# Side-chain substitutions in a nanobody against SdhE

The target was the FAD assembly factor SdhE from Palleronia, or possibly one domain of it. The site was a largely helical surface mixing hydrophobic and charged side chains, and the binder was a 113-residue nanobody. All structures and binding effects here came from calculation, not experiment.

Target sequence: MSVDDTTLRRLKMRSMRRGMREMDLILSAWAETRLATLSPEEVATYEAFLNENDQDLYRWISGQEPAPPVYAGLVTDIAAVTKERAESAKSDII

Starting nanobody: EVQLVESGGGVVQPGGSLRLSCVASRIGSSIIYGAWYRQTPGNQRDWLATIDFGGSTEYADSVKGRFTVSRDNAKNTVYLQMNSLRPEDTALYYCRDLFSGYWGQGTLVTVSS

Here is the predicted structure of the unmutated complex.
């Protein structure tokens, strides 16, 4: 079962429009490469995740607080993508 | 616009210590993925240390054990504690947010024998 383009577009917009600047940047970066690869079950999990409080999302992703088990895999992946992007930028010299 | 501002550079004797600070100049902005670099004349900027948004740290071999990166999220500030300084540590030191791509203007550290 595949996820339609309308759903992906909506979730991408929600990822980019958070109330917290850090969450804007983190979720936008993750969504660029991961959102279209999700199964319908993973999309449903992500949609529920986006309904959570932004301060909670940030605490979970940063590792300040353990994520609820339902989000553990998602949080691990978001943190990994954040690290990968930062590691790539590390060698990017002016 | 978000600008990073380094401070704390100066002149110190070998074996001495300095603590550098980096703050985002715009109110409400934060440093997501803090990093420190340094540059000597004629060379590219060298990565030194990284601190992620969760406080996990990584160091270049050249500074491991002597430099410590830390952060205070309440003050939106990233620090570089430099101990056991050597003349070869003389450089212009830059703060960067690896996630946003913003750089500071640099703060000069001179270790004079």
């Amino acid at each position: 079962m595949s996820v339609d383009d309308t759903t992906l577009r909506r979730l991408k917009m929600r990822s980019m429009r958070r109330g917290m600047r850090e969450m804007d940047l983190i979720l936008s970066a993750w969504a660029e490469t991961r959102l279209a690869t999700l199964s319908p079950e993973e999309v449903a999990t992500y949609e529920a995740f986006l309904n959570e409080n932004d301060q909670d999302l940030y605490r979970w992703i940063s590792g300040q607080e353990p994520a609820p088990p339902v989000y553990a895999g998602l949080v691990t992946d978001i943190a990994a993508v954040t690290k990968e992007r930062a590691e790539s930028a590390k060698s990017d010299i002016i | 616009e978000v600008q990073l501002v380094e401070s704390g550079g100066g002149v110190v004797q070998p074996g001495g210590s300095l603590r550098l600070s980096c703050v985002a100049s715009r109110i409400g902005s934060s440093i997501i993925y803090g990093a420190w670099y340094r540059q000597t004349p004629g060379n590219q900027r060298d990565w030194l240390a990284t601190i992620d948004f969760g406080g996990s740290t990584e160091y270049a071999d050249s500074v491991k054990g002597r430099f410590t990166v830390s952060r205070d999220n309440a003050k939106n500030t990233v620090y570089l504690q430099m101990n056991s300084l050597r003349p070869e540590d003389t450089a212009l030191y830059y703060c960067r947010d690896l996630f946003s791509g913003y750089w500071g203007q640099g703060t000069l550290v001179t270790v004079s024998s």

Numbering is sequential along each chain rather than by an antibody scheme. At the start, the nanobody's CDR1 lay against target Glu22, Leu25 and Ile26 and reached across to Thr82, Lys83 and Ala86. CDR2 met the target around Tyr58 and Ser62, while CDR3 spanned the surface from Leu25 to Lys90. Framework residues touched target Lys90 and Ile94. Each mutant was built on the running best, initially this design, and compared with it.

## Tyr33 to Arg, Gly54 to Gln

Changing Tyr33 to Arg in CDR1 and Gly54 to Gln in CDR2 reduced predicted binding. Tyr33 had rested on target Thr82, Lys83 and Ala86, while Gly54 only grazed Ser62. The mutant could not be placed reliably. A positive charge near target Lys83 may have been unfavorable, but the two effects could not be separated.

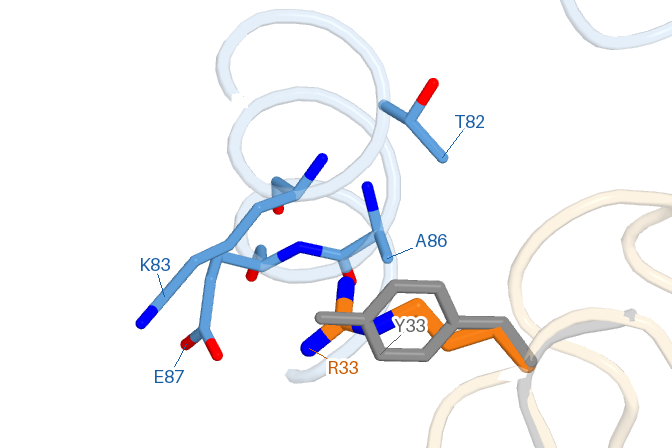
Tyr33 to Arg, laid onto the earlier pose beside target Thr82, Lys83, Ala86 and Glu87, with the old side chain gray, the new one orange and target residues blue. Throughout, dashed lines are the polar contacts of just the one model drawn; the text counts only contacts that most of the models share.

## Ile32 to Leu

With Ile32 to Leu in CDR1, predicted binding was essentially unchanged. Isoleucine had contacted target Glu22, Leu25 and Ile26, whereas leucine met Glu22 and Tyr58. The isomer apparently traded one hydrophobic contact for another, and Ile32 stayed.

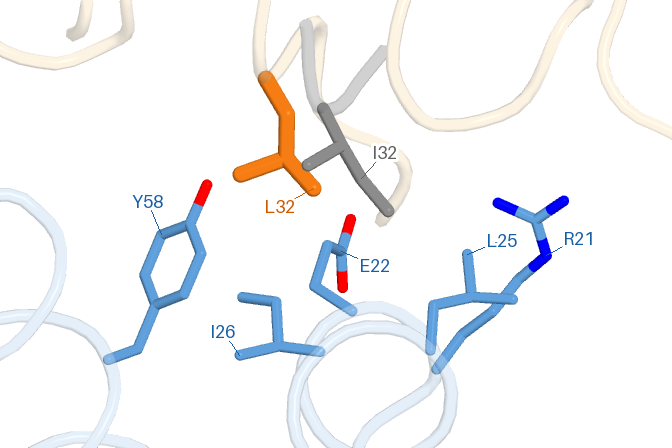
Ile32 to Leu with target Arg21, Glu22, Leu25, Ile26 and Tyr58.

## Tyr33 to Met, Glu58 to His

The mutant combining Tyr33 to Met with Glu58 to His was predicted to bind worse. It lacked the ring that had covered target Thr82, Lys83 and Ala86. It also lacked the CDR2 carboxylate that had formed a salt bridge with target Lys90, albeit close to the like charge of Glu87. No dependable pose emerged, and either loss could have been responsible.

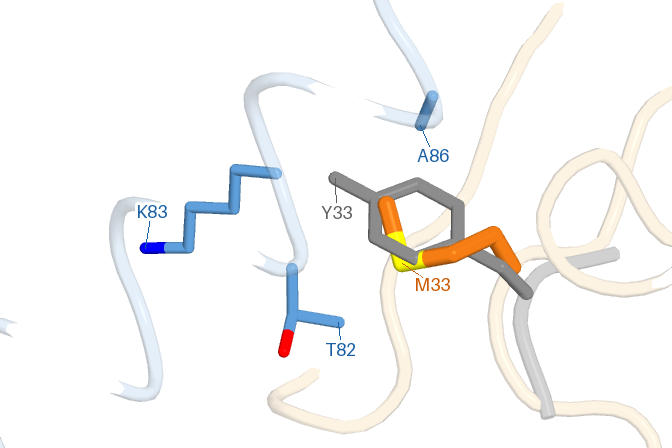
Tyr33 to Met with target Thr82, Lys83 and Ala86.

## Ile32 to Met, Leu98 to Met

Computed binding went down for Ile32 to Met together with Leu98 to Met. Ile32 had lain on target Glu22, Leu25 and Ile26, and Leu98 of CDR3 on Ala86, Ala89 and Lys90. The new pose was uncertain. Since methionine is also hydrophobic, shape or flexibility may have mattered at one or both positions.

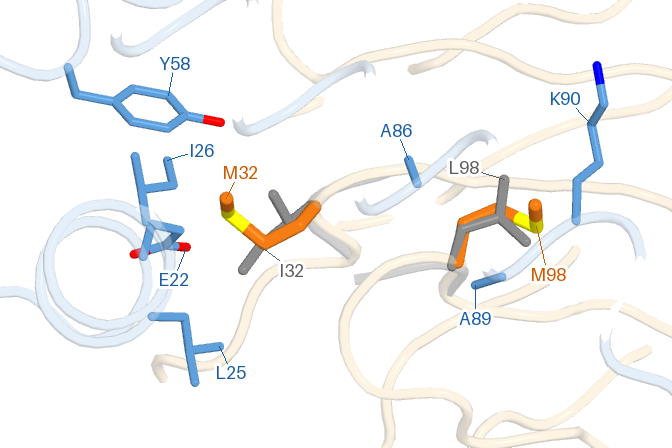
Ile32 to Met and Leu98 to Met, laid onto the earlier pose with target Glu22, Leu25, Ile26, Tyr58, Ala86, Ala89 and Lys90.

## Gly54 to Lys, Leu98 to Asp

Gly54 to Lys plus Leu98 to Asp lowered predicted binding. Aspartate put a charge where leucine had covered target Ala86, Ala89 and Lys90, and lysine added bulk near target Ser62. Burying a carboxylate against alanines would probably be costly, although no trustworthy complex was available to confirm this.

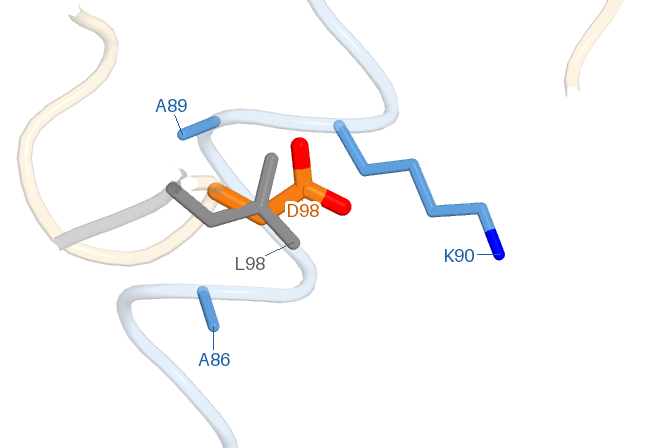
Leu98 to Asp with target Ala86, Ala89 and Lys90.

## Ser29 to Tyr, Phe99 to Leu

Predicted binding improved with Ser29 to Tyr in CDR1 and Phe99 to Leu in CDR3. Serine had scarcely reached target Arg21, whereas tyrosine lay against Arg21 and Leu25. Leu99 kept the phenylalanine's contacts with target Leu25, Ile26, Thr82 and Arg85 but lost Ala29. The added tyrosine surface was a plausible, unisolated source of the gain. This mutant became the running best.

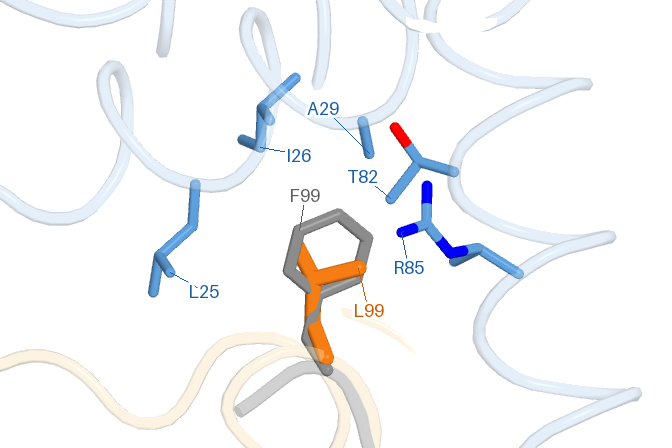
Phe99 to Leu with target Leu25, Ile26, Ala29, Thr82 and Arg85.

## Leu98 to Glu, Leu99 to Phe

Pairing Leu98 to Glu with Leu99 to Phe sent computed binding down. Leu98 had covered target Ala86, Ala89 and Lys90, and Leu99 had met Leu25, Ile26, Thr82 and Arg85. The mutant had no well-defined pose. Because phenylalanine had already fitted at position 99, the charge at 98 was the likelier cause.

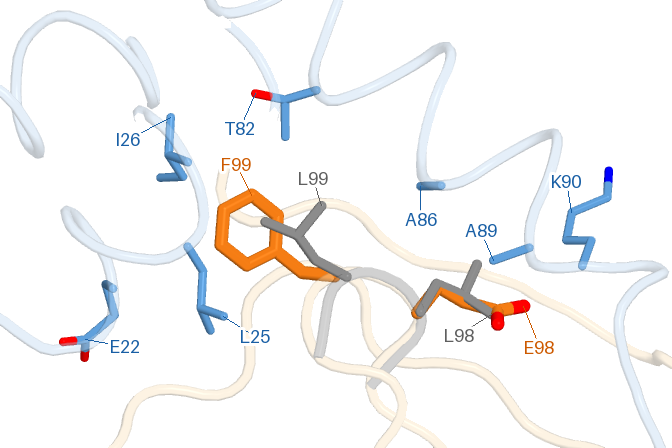
Leu98 to Glu and Leu99 to Phe, laid onto the earlier pose with target Glu22, Leu25, Ile26, Thr82, Ala86, Ala89 and Lys90.

## Gly28 to Phe, Arg96 to Pro

The mutant carrying Gly28 to Phe and Arg96 to Pro was predicted to bind far worse. Gly28 in CDR1 had only brushed target Glu22, while Arg96 in CDR3 had hydrogen-bonded to the backbone of target Ala89. Proline cannot donate that bond, and both substitutions restrict the backbone, so either loop may have been distorted. The binding geometry remained unresolved.

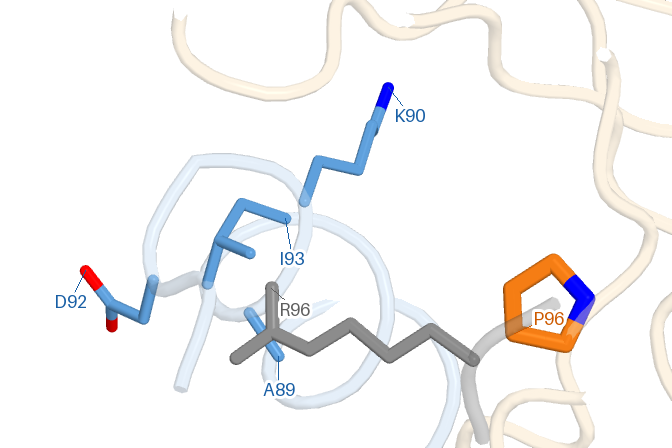
Arg96 to Pro with target Ala89, Lys90, Asp92 and Ile93.

## Leu98 to Ile, Tyr102 to Pro

Computed binding fell sharply with Leu98 to Ile and Tyr102 to Pro, both in CDR3. Proline removed the tyrosine's hydrogen bond to target Arg21, and isoleucine altered the shape facing target Ala86, Ala89 and Lys90. No reliable pose was found. Proline may have disrupted the loop, so the cost of isoleucine alone remained unknown.

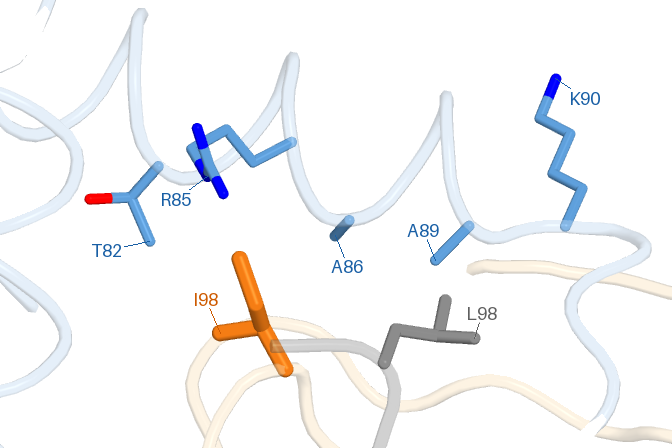
Leu98 to Ile with target Thr82, Arg85, Ala86, Ala89 and Lys90.

## Tyr29 to Lys

Tyr29 to Lys left predicted binding about the same. The ring had rested on target Arg21 and Leu25, whereas lysine only skimmed Arg21 and Glu22. The contacts did not explain why that loss cost so little, but the ring seemed dispensable in this design. Tyr29 was retained.

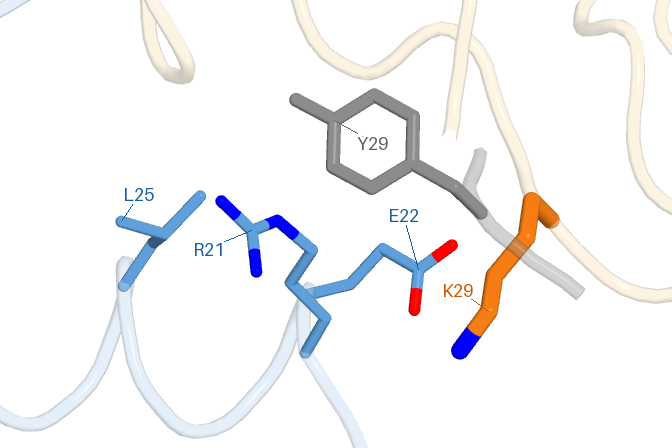
Tyr29 to Lys with target Arg21, Glu22 and Leu25.

## Phe53 to Gln, Glu58 to Asp

Predicted binding was reduced by Phe53 to Gln with Glu58 to Asp, both in CDR2. Phe53 had contacted target Ile26, Tyr58, Ile61, Ser62 and Thr82, but glutamine hardly reached even Ser62. Asp58 preserved the salt bridge to target Lys90, suggesting that the missing ring mattered more. The pose also shifted, and nanobody Ser30 exchanged its hydrogen bonds to target Glu22 for a backbone bond to target Tyr58.

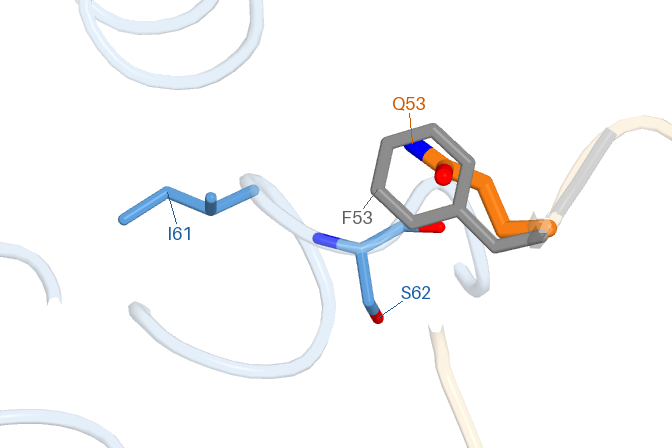
Phe53 to Gln, with the old binder laid onto the new pose beside target Ile61 and Ser62.

## Tyr33 to Leu

On its own, Tyr33 to Leu made computed binding go down. Leucine only grazed target Thr82, Lys83 and Ala86, where tyrosine had sat closely. The nanobody shifted, its Tyr29 leaving target Arg21 and its Ser30 moving from target Glu22 to Tyr58 and Gln64. Hydrophobicity alone seemed insufficient at position 33 without a ring's reach and flat face.

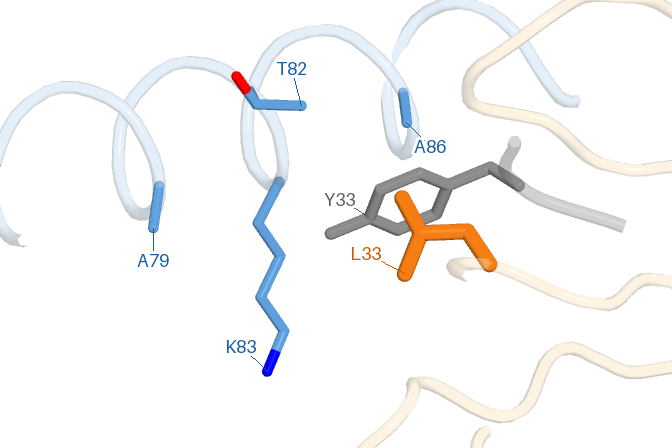
Tyr33 to Leu with target Ala79, Thr82, Lys83 and Ala86.

## Tyr33 to Leu, Tyr102 to Val

Tyr33 to Leu combined with Tyr102 to Val was predicted to bind worse. This removed both the ring over target Thr82, Lys83 and Ala86 and the hydrogen bond to target Arg21, and the pose was indeterminate. Leu33 had been unfavorable alone, so little could be inferred about valine.

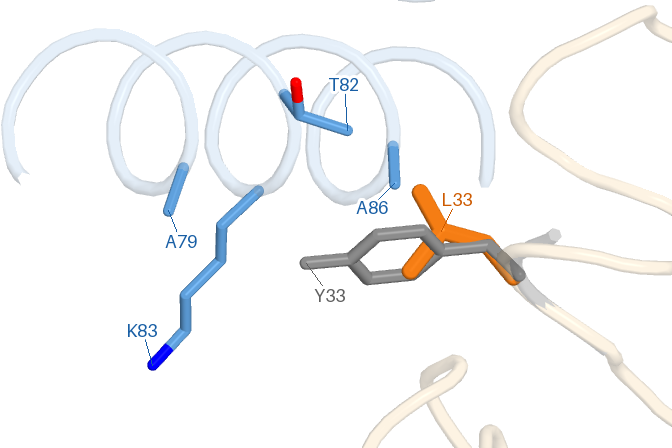
Tyr33 to Leu, laid onto the earlier pose with target Ala79, Thr82, Lys83 and Ala86.

## Tyr29 to Arg, Ile32 to Val

Computed binding held roughly level with Tyr29 to Arg and Ile32 to Val. Arg29 kept contact with target Arg21 but not Leu25, while Val32 met target Glu22 and Ile26 instead of Glu22 and Leu25. Both positions appeared to allow some variation, and neither substitution was carried forward.

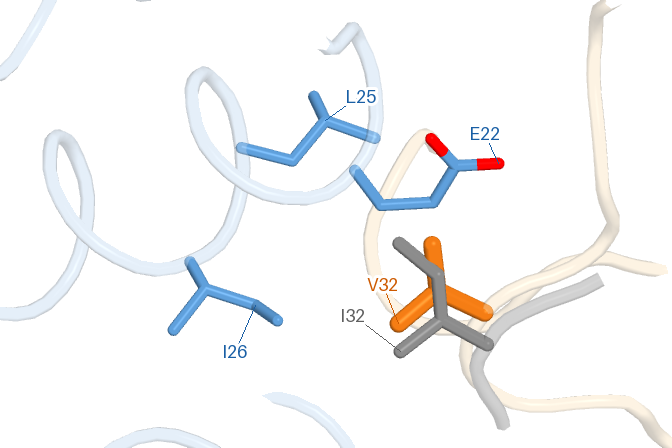
Ile32 to Val with target Glu22, Leu25 and Ile26.

## Leu98 to Arg

Leu98 to Arg greatly reduced predicted binding. Leucine had fitted against target Ala86, Ala89 and Lys90, and the mutant could not be positioned with any certainty. As a lone substitution, it showed that this position was sensitive. A long, positive side chain probably suited neither the small nonpolar patch nor the neighboring lysine.

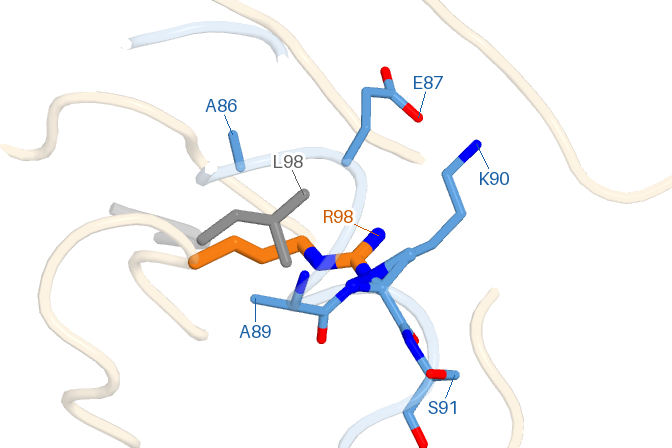
Leu98 to Arg with target Ala86, Glu87, Ala89, Lys90 and Ser91.

## Ser30 to Lys, Tyr33 to Leu

With Ser30 to Lys and Tyr33 to Leu, computed binding dropped. Ser30 had hydrogen-bonded to target Glu22, but lysine lay against Gln64 instead of pairing with that acid. Leu33 kept only a glancing contact with target Ala86. The pose shifted, taking nanobody Ile32 from target Glu22 and Leu25 to Ser62. Leu33 could have accounted for the decline, leaving the lysine's effect unclear.

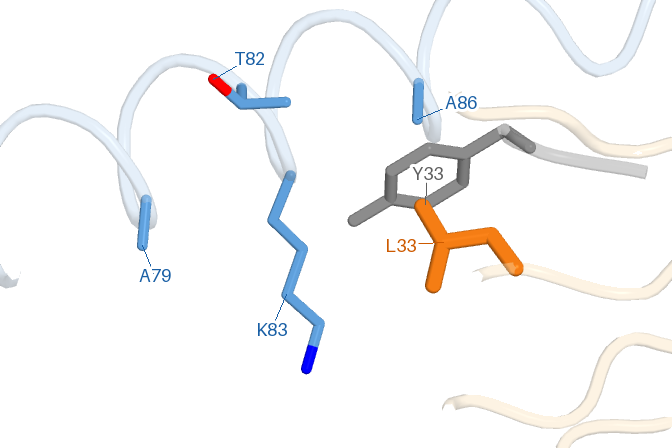
Tyr33 to Leu with target Ala79, Thr82, Lys83 and Ala86.

## Tyr33 to Phe

The Tyr33 to Phe mutant was predicted to bind better and became the running best. Phenylalanine covered the same target residues as tyrosine: Thr82, Lys83 and Ala86. The contacts therefore did not explain the gain. Possibly the ring did the useful packing, while the hydroxyl had been costly to strip of water.

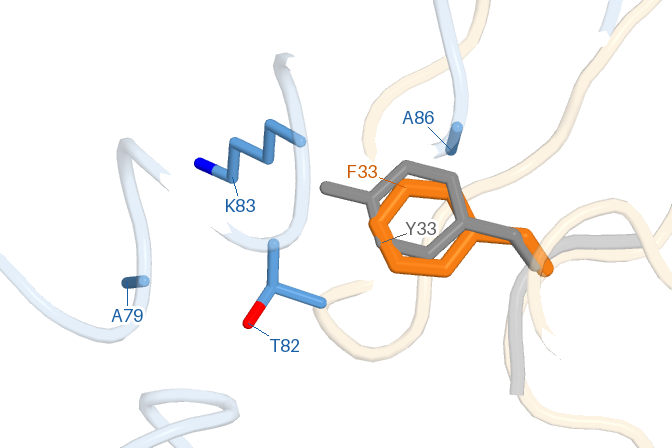
Tyr33 to Phe with target Ala79, Thr82, Lys83 and Ala86.

## Leu99 to Phe, Ser100 to Phe

Computed binding went up with Leu99 to Phe and Ser100 to Phe in CDR3, and both were carried forward. Phe99 added target Ala29 and Arg85 to the leucine's contacts with Leu25, Ile26 and Thr82. Ser100 had hardly met target Leu25, whereas Phe100 lay against Glu22, Leu25, Ile26 and Tyr58. The adjacent rings probably covered this largely hydrophobic surface more fully, though their shares were not separated.

CDR1 also rearranged. Its Arg26 formed a salt bridge with target Glu22, its Ser30 left Glu22 for a backbone hydrogen bond to target Tyr58, and its Ile32 gained contact with that tyrosine.

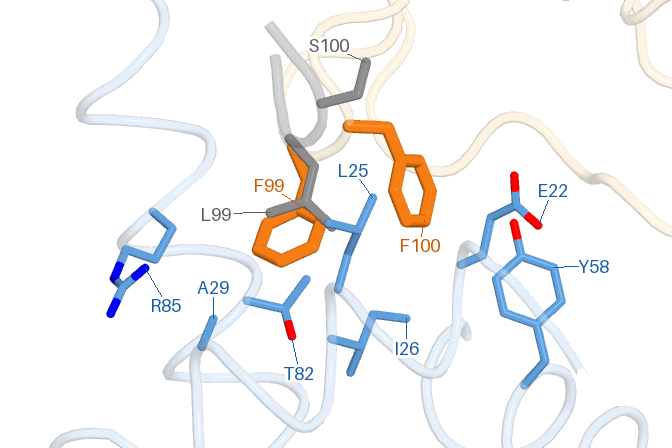
Leu99 to Phe and Ser100 to Phe with target Glu22, Leu25, Ile26, Ala29, Tyr58, Thr82 and Arg85.

## Tyr29 to Val

Predicted binding was much reduced by Tyr29 to Val. Tyrosine now rested on target Glu22, which valine scarcely reached, and nanobody Phe99 lost contact with target Ala29. Lysine and arginine had been tolerated here earlier, so the position may have needed a long side chain, or the ring may have mattered more after CDR1 rearranged.

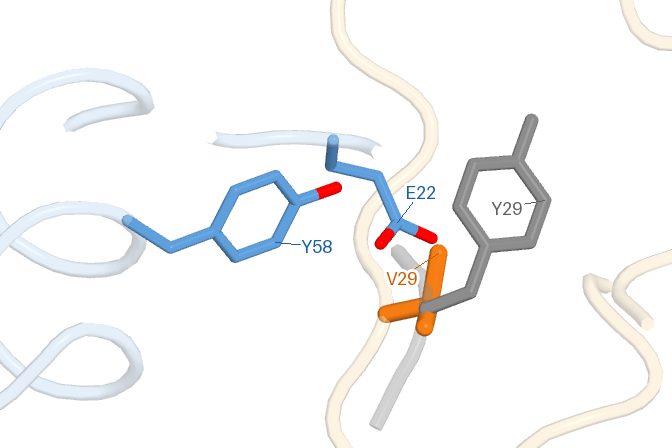
Tyr29 to Val with target Glu22 and Tyr58.

## What the predictions favored

The overall best design carried Ser29 to Tyr, Tyr33 to Phe and Ser100 to Phe, with position 99 back at its original phenylalanine. It was predicted to bind far better than the start, with a confidently modelled interface.

Final nanobody: EVQLVESGGGVVQPGGSLRLSCVASRIGYSIIFGAWYRQTPGNQRDWLATIDFGGSTEYADSVKGRFTVSRDNAKNTVYLQMNSLRPEDTALYYCRDLFFGYWGQGTLVTVSS

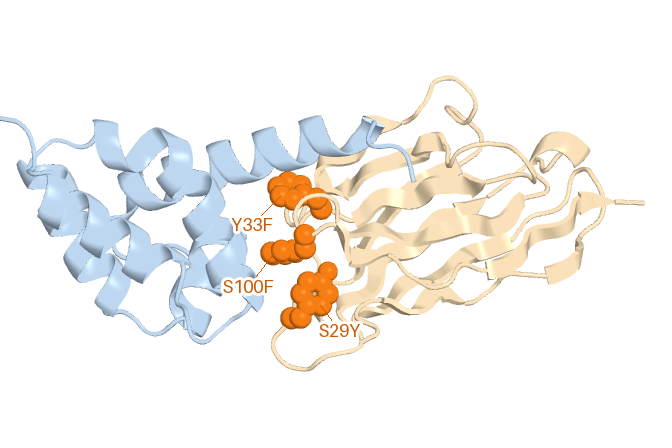
The whole final complex, with the target pale blue, the nanobody pale orange and side chains differing from the start as orange spheres.

The predictions favored aromatic coverage of the target's helices. Nanobody Phe99 and Phe100 shared the surface around target Leu25 and Ile26. Over target Thr82, Lys83 and Ala86, nanobody position 33 did best with phenylalanine, then tyrosine, then leucine. The models also favored keeping Leu98 against target Ala86 and Lys90, a long side chain such as tyrosine at 29, and probably the ring at 53, which ended beside target Gly63 and Gln64. Position 32 accepted isoleucine, leucine or valine in the designs where these were tried.

Polar contacts surrounded this packing. Nanobody Arg26 and Tyr102 engaged target Glu22, Ser30 bonded to target Tyr58 and Gln64, and Arg96 to target Ala89 and Asp92. Target Lys90 paired with nanobody Glu58 and met framework Tyr37 and Trp47, while framework Gln44 and Trp103 lay against target Ile93 and Ile94.

The predictions argued most clearly against arginine at 98, valine at 29 and loss of the ring at 33. Acids at 98 and prolines at 96 or 102 also looked worth avoiding, although each was tested only alongside another substitution.